# Mutational notes on a 68-residue minibinder against ketosteroid isomerase

The target is ketosteroid isomerase from the Telluria group.

Target sequence: MDAQDNKRLVLEGYRLFQSGDIPGMLAYAHDDAEWIGPDADAVPFAGSFHGKAEVGRFFSELLTAMHPTRFVIKDVIAENDKVVVLGEAMWMVRATGHTYDSQWVHVFTMRDDKFIRVDSLYDTASAERAFRPDRPDLTAAASALRH

Starting binder, the first template: SEEELFDKIVYLTYRLAKKGDSKEEIFKILKDHLRVLKEVNPDLPVKPEDFDEFIERAIERYEELLNQ

The predicted pose of the binder on its target:
Amino acid sequence: MDAQDNKRLVLEGYRLFQSGDIPGMLAYAHDDAEWIGPDADAVPFAGSFHGKAEVGRFFSELLTAMHPTRFVIKDVIAENDKVVVLGEAMWMVRATGHTYDSQWVHVFTMRDDKFIRVDSLYDTASAERAFRPDRPDLTAAASALRH
Amino acid sequence: SEEELFDKIVYLTYRLAKKGDSKEEIFKILKDHLRVLKEVNPDLPVKPEDFDEFIERAIERYEELLNQ
Repeated sequence: MDAQDNKRLVLEGYRLFQSGDIPGMLAYAHDDAEWIGPDADAVPFAGSFHGKAEVGRFFSELLTAMHPTRFVIKDVIAENDKVVVLGEAMWMVRATGHTYDSQWVHVFTMRDDKFIRVDSLYDTASAERAFRPDRPDLTAAASALRH
Repeated sequence: SEEELFDKIVYLTYRLAKKGDSKEEIFKILKDHLRVLKEVNPDLPVKPEDFDEFIERAIERYEELLNQ
């Protein structure tokens, strides 16, 4: 499979995710797929998920916990069996009503027209603050704008 | 409280504007945000029929703060 085919498959996966078709997106995951995310104590979908069933649970937990207020792909780079996706998101945490901004990176490793591994990087500090019930300083916008 | 929600929406406007989103994009995002927030908190102090005006006031407030 060449890099352009891999890029197309990954982009279709994001389209399915954004449309809410998680089963369709998971059809692009290898049975032994791994989703390797950072640890974050307050974040229920943090850490790593091994096998297609656990990867499915990752997405279920993520969407149960959060709403994607903003989700934007900024750049996609494909070479050999890798697809690197750079993006931005804003998430609302349903339990707290807090939002957080995150730049994120997904590094897909592709095999046989499926991903076998995703290394996920995002702003864990912002995510953890949003999952805590304490509120951000609501006057921060006024102060930030004056500086 | 309504005042606390308003301050949150003004801050959210700032965060979206800092990312380069247009005023039209910011409005749509804030409306979706309030819709979901109302679903998870039925006691939200602003009613859906008032969301547009509430958001417009928040964007105006953000714009006033830019001019300080």

The structures and the binding outcomes below are both computed, the outcomes being read from the interfaces of predicted complexes, and nothing here has been measured.

## 1. E4->H

The mutation E4->H, near the start of the binder's helix 1, is predicted to leave binding about unchanged, so the template stays as it is. E4 has no lasting contact with the target, and neither does H4. Swapping an acidic side chain for an imidazole probably matters little where neither one reaches the target's surface.

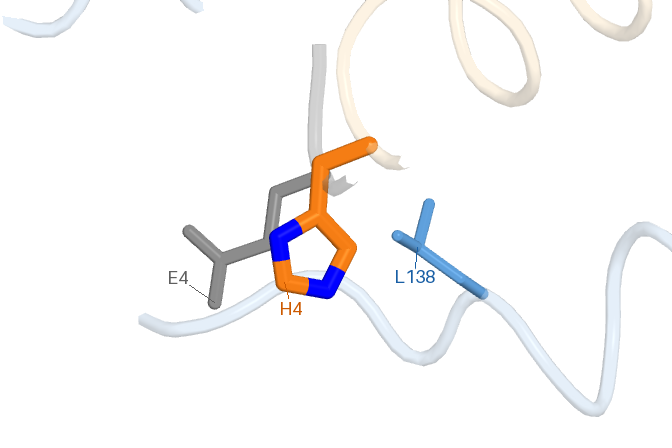
Close-up of E4->H on the binder, with L138 of the target drawn. Throughout, dashed lines are the polar contacts of just the one model drawn; a bond that most other predictions lack is treated as absent in the text.

## 2. D21->I, V36->S and L65->E

This mutant combines D21->I in the loop after helix 1, V36->S in helix 2 and L65->E in helix 3. Together the mutations are predicted to weaken binding, and the template is kept. In the template, D21 forms a salt bridge with the target's R70, V36 packs against H67 and M92, and L65 rests on L145. The mutant's predicted pose is too uncertain to show what replaces these contacts. A likely factor is the loss of charge pairing at R70 and of greasy surface at M92 and L145, though the shares cannot be separated.

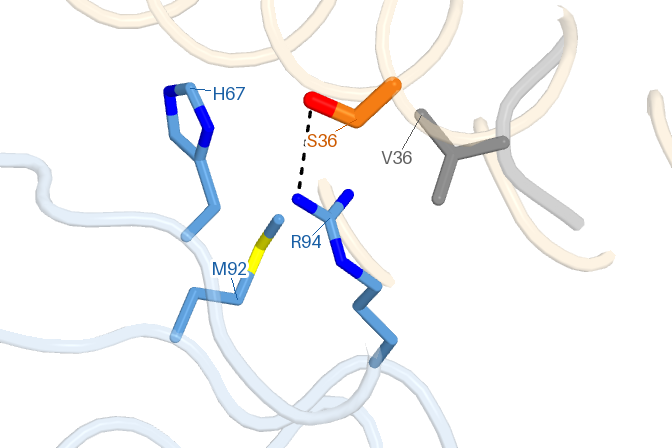
Close-up of V36->S on the binder, with H67, M92 and R94 of the target drawn.

## 3. R15->E and H33->F

R15->E in helix 1 and H33->F in helix 2, made together, are predicted to impair binding; the template does not change. R15 is a busy residue: it packs on the target's M90 and T99, hydrogen-bonds to T99 and forms a salt bridge with D101. H33 lies against M92. No reliable pose is available for the mutant, but E15 would bring a negative charge towards the negative D101, which plausibly hurts. The effect of F33 alone remains unknown.

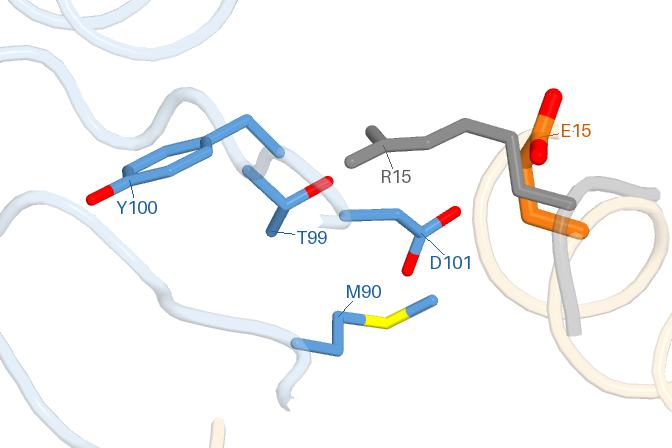
Close-up of R15->E on the binder, with M90, T99, Y100 and D101 of the target drawn.

## 4. Y14->R

With Y14->R, in helix 1, predicted binding stays about level, and the template is retained. Y14 packs on L145 in the target's C-terminal helix, whereas R14 makes no lasting contact. Losing this one contact at so little predicted cost suggests that the tyrosine contributes only modestly in this template.

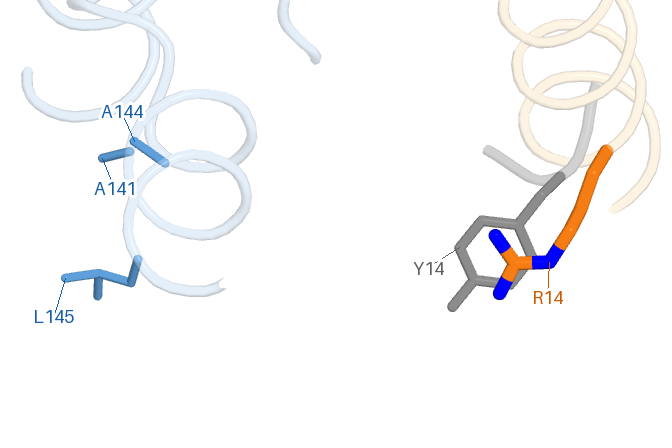
Close-up of Y14->R on the binder, with A141, A144 and L145 of the target drawn.

## 5. L16->Q and L65->F

The pair L16->Q in helix 1 and L65->F in helix 3 is predicted to diminish binding, so neither mutation is carried forward. L16 packs on the target's M90, and L65 on L145. The mutant's modelled pose is not dependable enough to give new contacts. Polar Q16 is probably a poorer partner than leucine for the sulfur-containing but largely nonpolar M90; whether F65 helps or harms cannot be told from the pair.

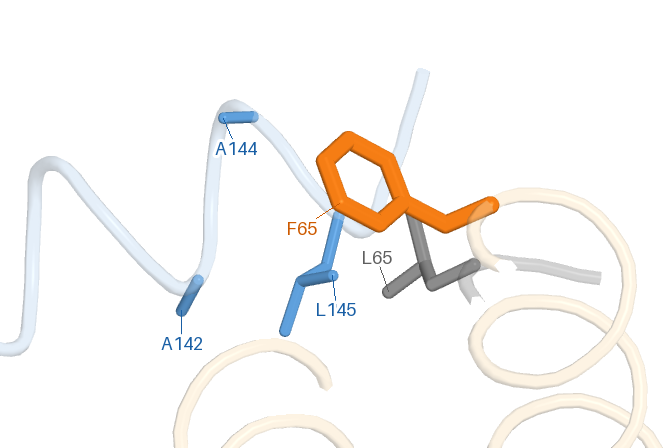
Close-up of L65->F on the binder, with A142, A144 and L145 of the target drawn.

## 6. K8->E, H33->I and V36->W

K8->E in helix 1 joins H33->I and V36->W in helix 2, and the combination is predicted to weaken binding. The template remains in place. K8 packs on the target's L138 but sits near R135, a residue of like charge, so E8 might have been expected to ease a repulsion. H33 and V36 both pack on M92, with V36 also touching H67. The new contacts cannot be read with confidence. One possibility is that bulky W36 fits poorly where valine sits, but the mutations are not tested apart.

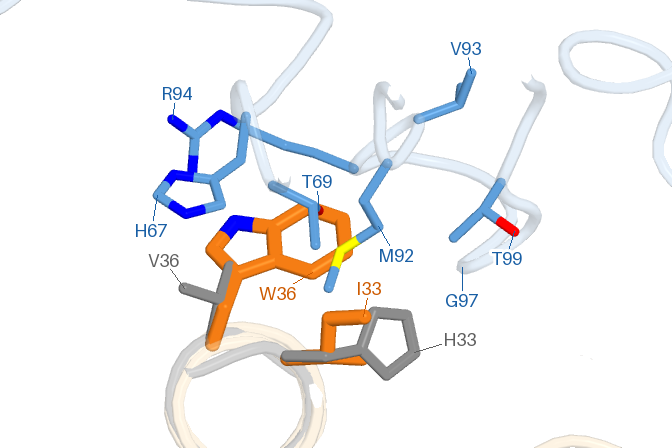
Close-up of V36->W and H33->I, the mutant laid onto the earlier design's pose, with H67, T69, M92, V93, R94, G97 and T99 of the target drawn.

## 7. D7->W

D7->W, in helix 1, is predicted to make no real difference to binding, and the template carries on unaltered. D7 has no lasting contact with the target; W7 gains one, packing on A142. The large aromatic ring finds only a small alanine side chain there, which may be why the added contact brings no predicted benefit.

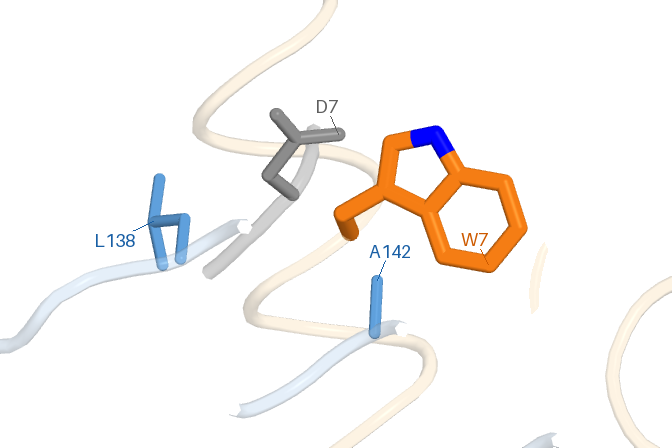
Close-up of D7->W on the binder, with L138 and A142 of the target drawn.

## 8. I29->Y and N41->F

I29->Y in helix 2 and N41->F in the loop that follows it are together predicted to improve binding. Both are carried forward in the new template. I29 packs on the target's T69, while Y29 packs on R70. N41 touches nothing steadily, but F41 lies against T96 and G97. The pose also shifts: L16 now reaches R70, and H33 packs on and hydrogen-bonds to T69. Added aromatic surface at both positions plausibly helps, though the credit cannot be divided between them or separated from the shift.

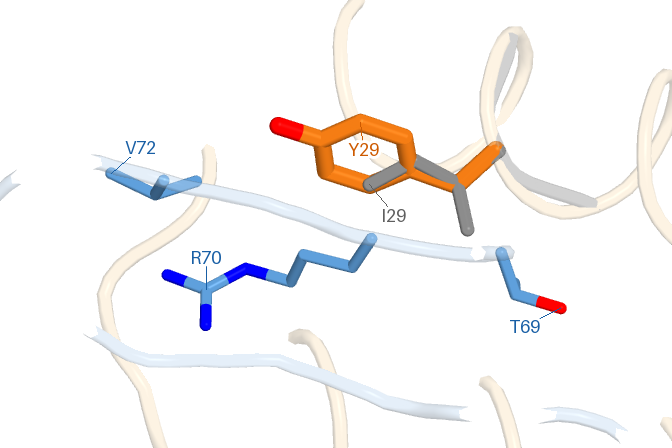
Close-up of I29->Y, the old binder laid onto the new pose, with T69, R70 and V72 of the target drawn.

## 9. D32->Y and P45->V

Combining D32->Y in helix 2 with P45->V in a loop is predicted to weaken binding by a large margin, leaving the template as it was. D32 hydrogen-bonds to the target's H67; P45 has no steady contact. The pose of this mutant is poorly determined. Y32 removes a compact acidic group beside H67, a likely part of the problem, but a change in the loop caused by losing the proline cannot be excluded.

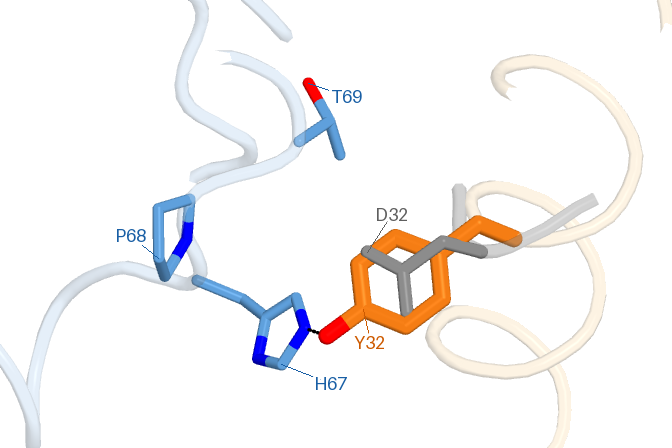
Close-up of D32->Y on the binder, with H67, P68 and T69 of the target drawn.

## 10. R15->F, D32->E and L37->E

R15->F in helix 1, with D32->E and L37->E in helix 2, is predicted to impair binding severely. The template is unchanged. Here R15 packs on M90, hydrogen-bonds to T99 and pairs with D101; D32 hydrogen-bonds to H67; L37 packs on M92. No trustworthy contacts emerge for the replacements. F15 cannot form a salt bridge with D101, and E37 sets a charge against nonpolar M92, so both are plausible contributors, with neither isolated.

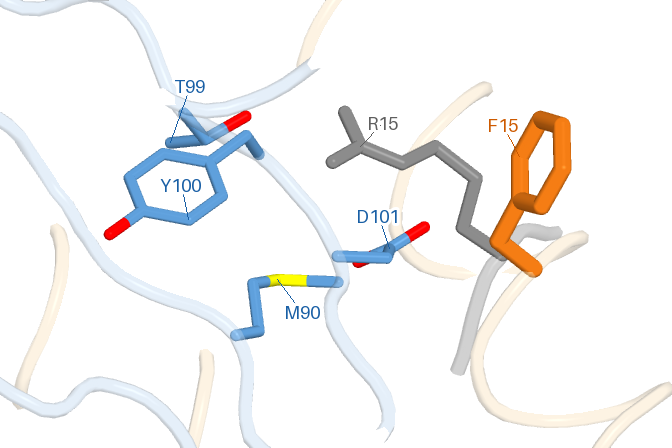
Close-up of R15->F, the mutant laid onto the earlier design's pose, with M90, T99, Y100 and D101 of the target drawn.

## 11. V40->D

V40->D, near the end of helix 2, is predicted to strengthen binding, and D40 enters the template. V40 packs on the target's R94. D40 keeps that packing and adds a salt bridge. As the only mutation made, it gives a clear comparison: a negative side chain probably suits positive R94 better than a neutral one.

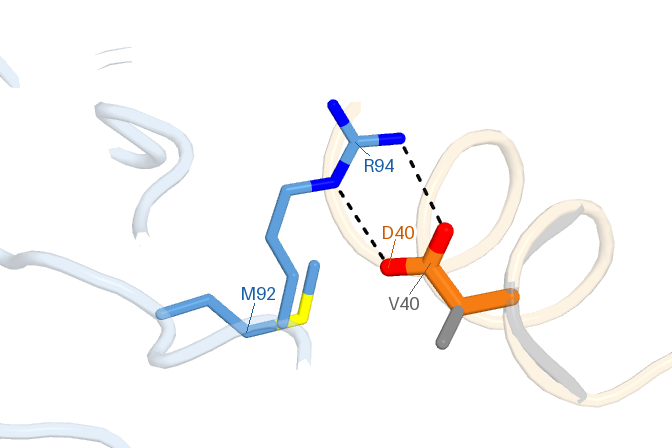
Close-up of V40->D, the old binder laid onto the new pose, with M92 and R94 of the target drawn.

## 12. D7->S, R35->I and E39->H

D7->S in helix 1 and R35->I and E39->H in helix 2 are jointly predicted to diminish binding, and the template holds. D7 and R35 make only marginal contact with T139 and H67, and their replacements make none that lasts. E39 has more to lose: its salt bridge with the target's R94 gives way to a glancing touch from H39. That lost charge pairing is the likeliest cause, although the mutations are not separated.

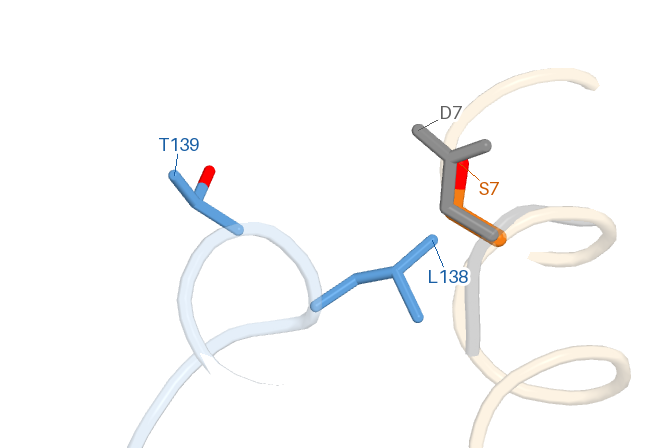
Close-up of D7->S on the binder, with L138 and T139 of the target drawn.

## 13. L16->Y

L16->Y, in helix 1, is predicted to weaken binding greatly, so L16 stays in the template. The local contacts alone would not suggest this: Y16 still packs on R70 and M90 and adds a hydrogen bond to T69. Elsewhere, K8 gains a hydrogen bond to the backbone of G97 and D32 packs on H67, but L12 loses M90 and H33 loses T69. The larger tyrosine probably disturbs its neighbors' packing, at a cost its own new bond does not repay.

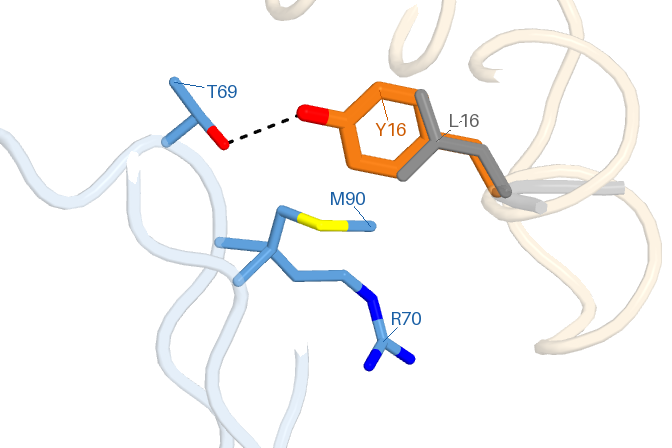
Close-up of L16->Y on the binder, with T69, R70 and M90 of the target drawn.

## 14. Y14->F, K19->L and Y62->I

The mutant with Y14->F and K19->L in helix 1 and Y62->I in helix 3 is predicted to bind far more weakly than the template, which is kept. Y14 packs on L145, and Y62 grazes the same residue. K19 packs on R70 and D101, pairing with D101 despite the like charge of R70 nearby. The new pose is not reliable. L19 gives up the pairing with D101, a possible reason, but the contacts do not settle which mutation matters most.

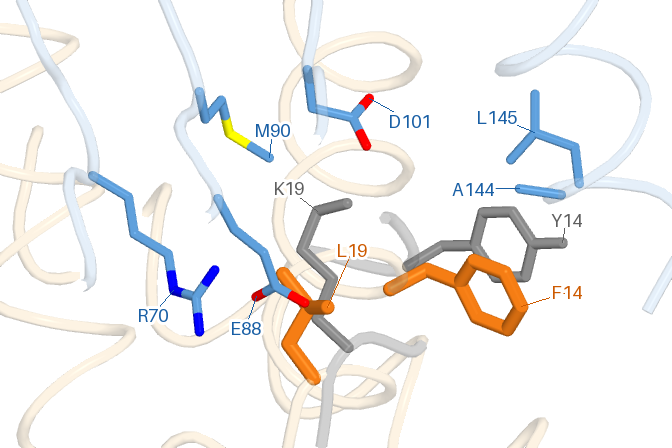
Close-up of K19->L and Y14->F on the binder, with R70, E88, M90, D101, A144 and L145 of the target drawn.

## 15. L37->R and F41->Y

L37->R in helix 2 and F41->Y in the following loop are together predicted to impair binding by a wide margin, and the template is not replaced. R37 still packs on M92, as L37 does. F41 packs on T96 and G97, while the side chain of Y41 instead hydrogen-bonds to the backbone of R94, A95 and T96. Placing a charged arginine against nonpolar M92 is a plausible cost, but the contacts do not fully explain so large a drop.

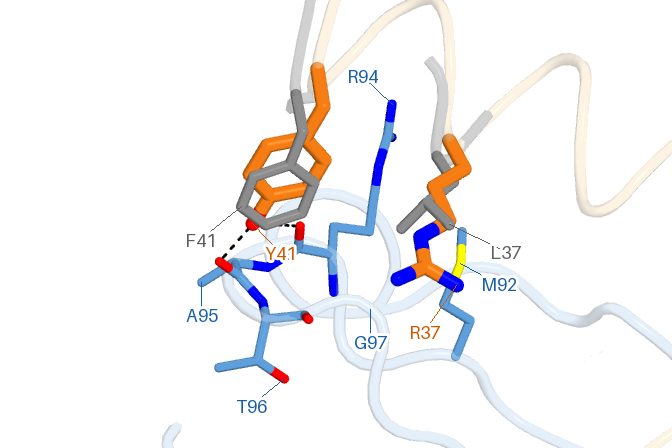
Close-up of F41->Y and L37->R on the binder, with M92, R94, A95, T96 and G97 of the target drawn.

## 16. E4->H, D21->E and D43->N

E4->H in helix 1, D21->E in the loop after it and D43->N in a later loop are predicted to boost binding as a set, and all become part of the template. H4 lightly touches R135 and L138, where E4 touches nothing steadily. E21 keeps both the packing and the salt bridge that D21 has with R70. Residue 43 makes no lasting contact before or after, and Y29 now also packs on T69. Since the main charge pair is merely preserved, the contacts only partly account for the gain, and no single mutation can claim it.

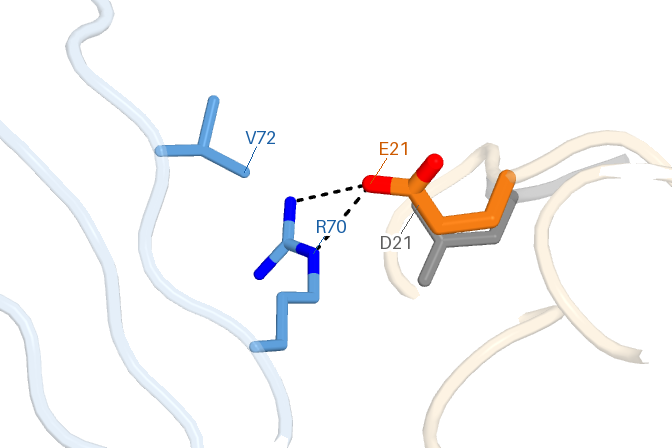
Close-up of D21->E on the binder, with R70 and V72 of the target drawn.

## 17. H33->Y, V36->S and D40->Q

With H33->Y, V36->S and D40->Q, all in helix 2, binding is predicted to weaken greatly, and the template stands. H33 packs on T69 and M92 and hydrogen-bonds to T69; V36 packs on H67 and M92; D40 pairs with R94. The mutant's contacts cannot be assigned confidently. Neutral Q40 cannot maintain the salt bridge, which probably contributes, alongside an unknown share from the other two.

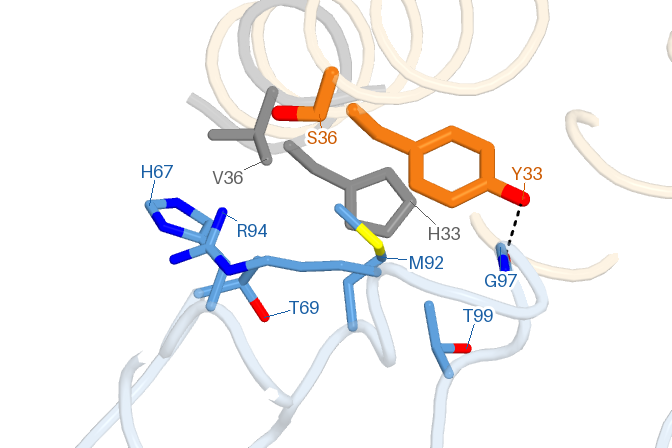
Close-up of H33->Y and V36->S on the binder, with H67, T69, M92, R94, G97 and T99 of the target drawn.

## The final design

The best design overall is the mutant from trial 16. It carries E4->H, D21->E, I29->Y, V40->D, N41->F and D43->N, and is predicted to bind far better than the starting binder.

Final binder: SEEHLFDKIVYLTYRLAKKGESKEEIFKYLKDHLRVLKEDFPNLPVKPEDFDEFIERAIERYEELLNQ

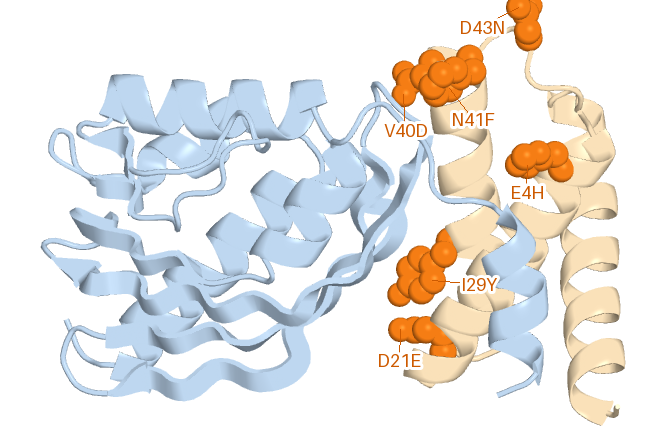
The whole final complex, target in pale blue and binder in pale orange, with the side chains that differ from the starting binder shown as orange spheres.

## What this target wants from a binder

The predictions favor negative side chains facing the target's exposed arginines. D40 is the best-supported case, because V40->D was tested alone; E39 also pairs with R94, and an acidic residue at 21 pairs with R70. Near D101 the need reverses: R15 supplies a positive charge, and both replacements tried there, E and F, occur in weaker mutants, though always with other mutations.

Around M90 and M92, the predictions favor nonpolar side chains of moderate size. L16 is the firmest example, since L16->Y alone is costly. V36 and L37 appear to follow the same pattern, but their replacements were only tested in combination. Aromatic residues are favored at 29, beside T69 and R70, and at 41, beside T96 and G97, with the caveat that they arrived together. H33 and D32 are best kept, for their hydrogen bonds to T69 and H67, although no mutation there was tested alone.

The things to avoid are charge set against the methionines, loss of the acidic partners of R70 and R94, and extra bulk at 16. Contact alone is a poor guide: W7 gains a contact with no predicted benefit, and Y16 gains a hydrogen bond yet is predicted to bind much worse.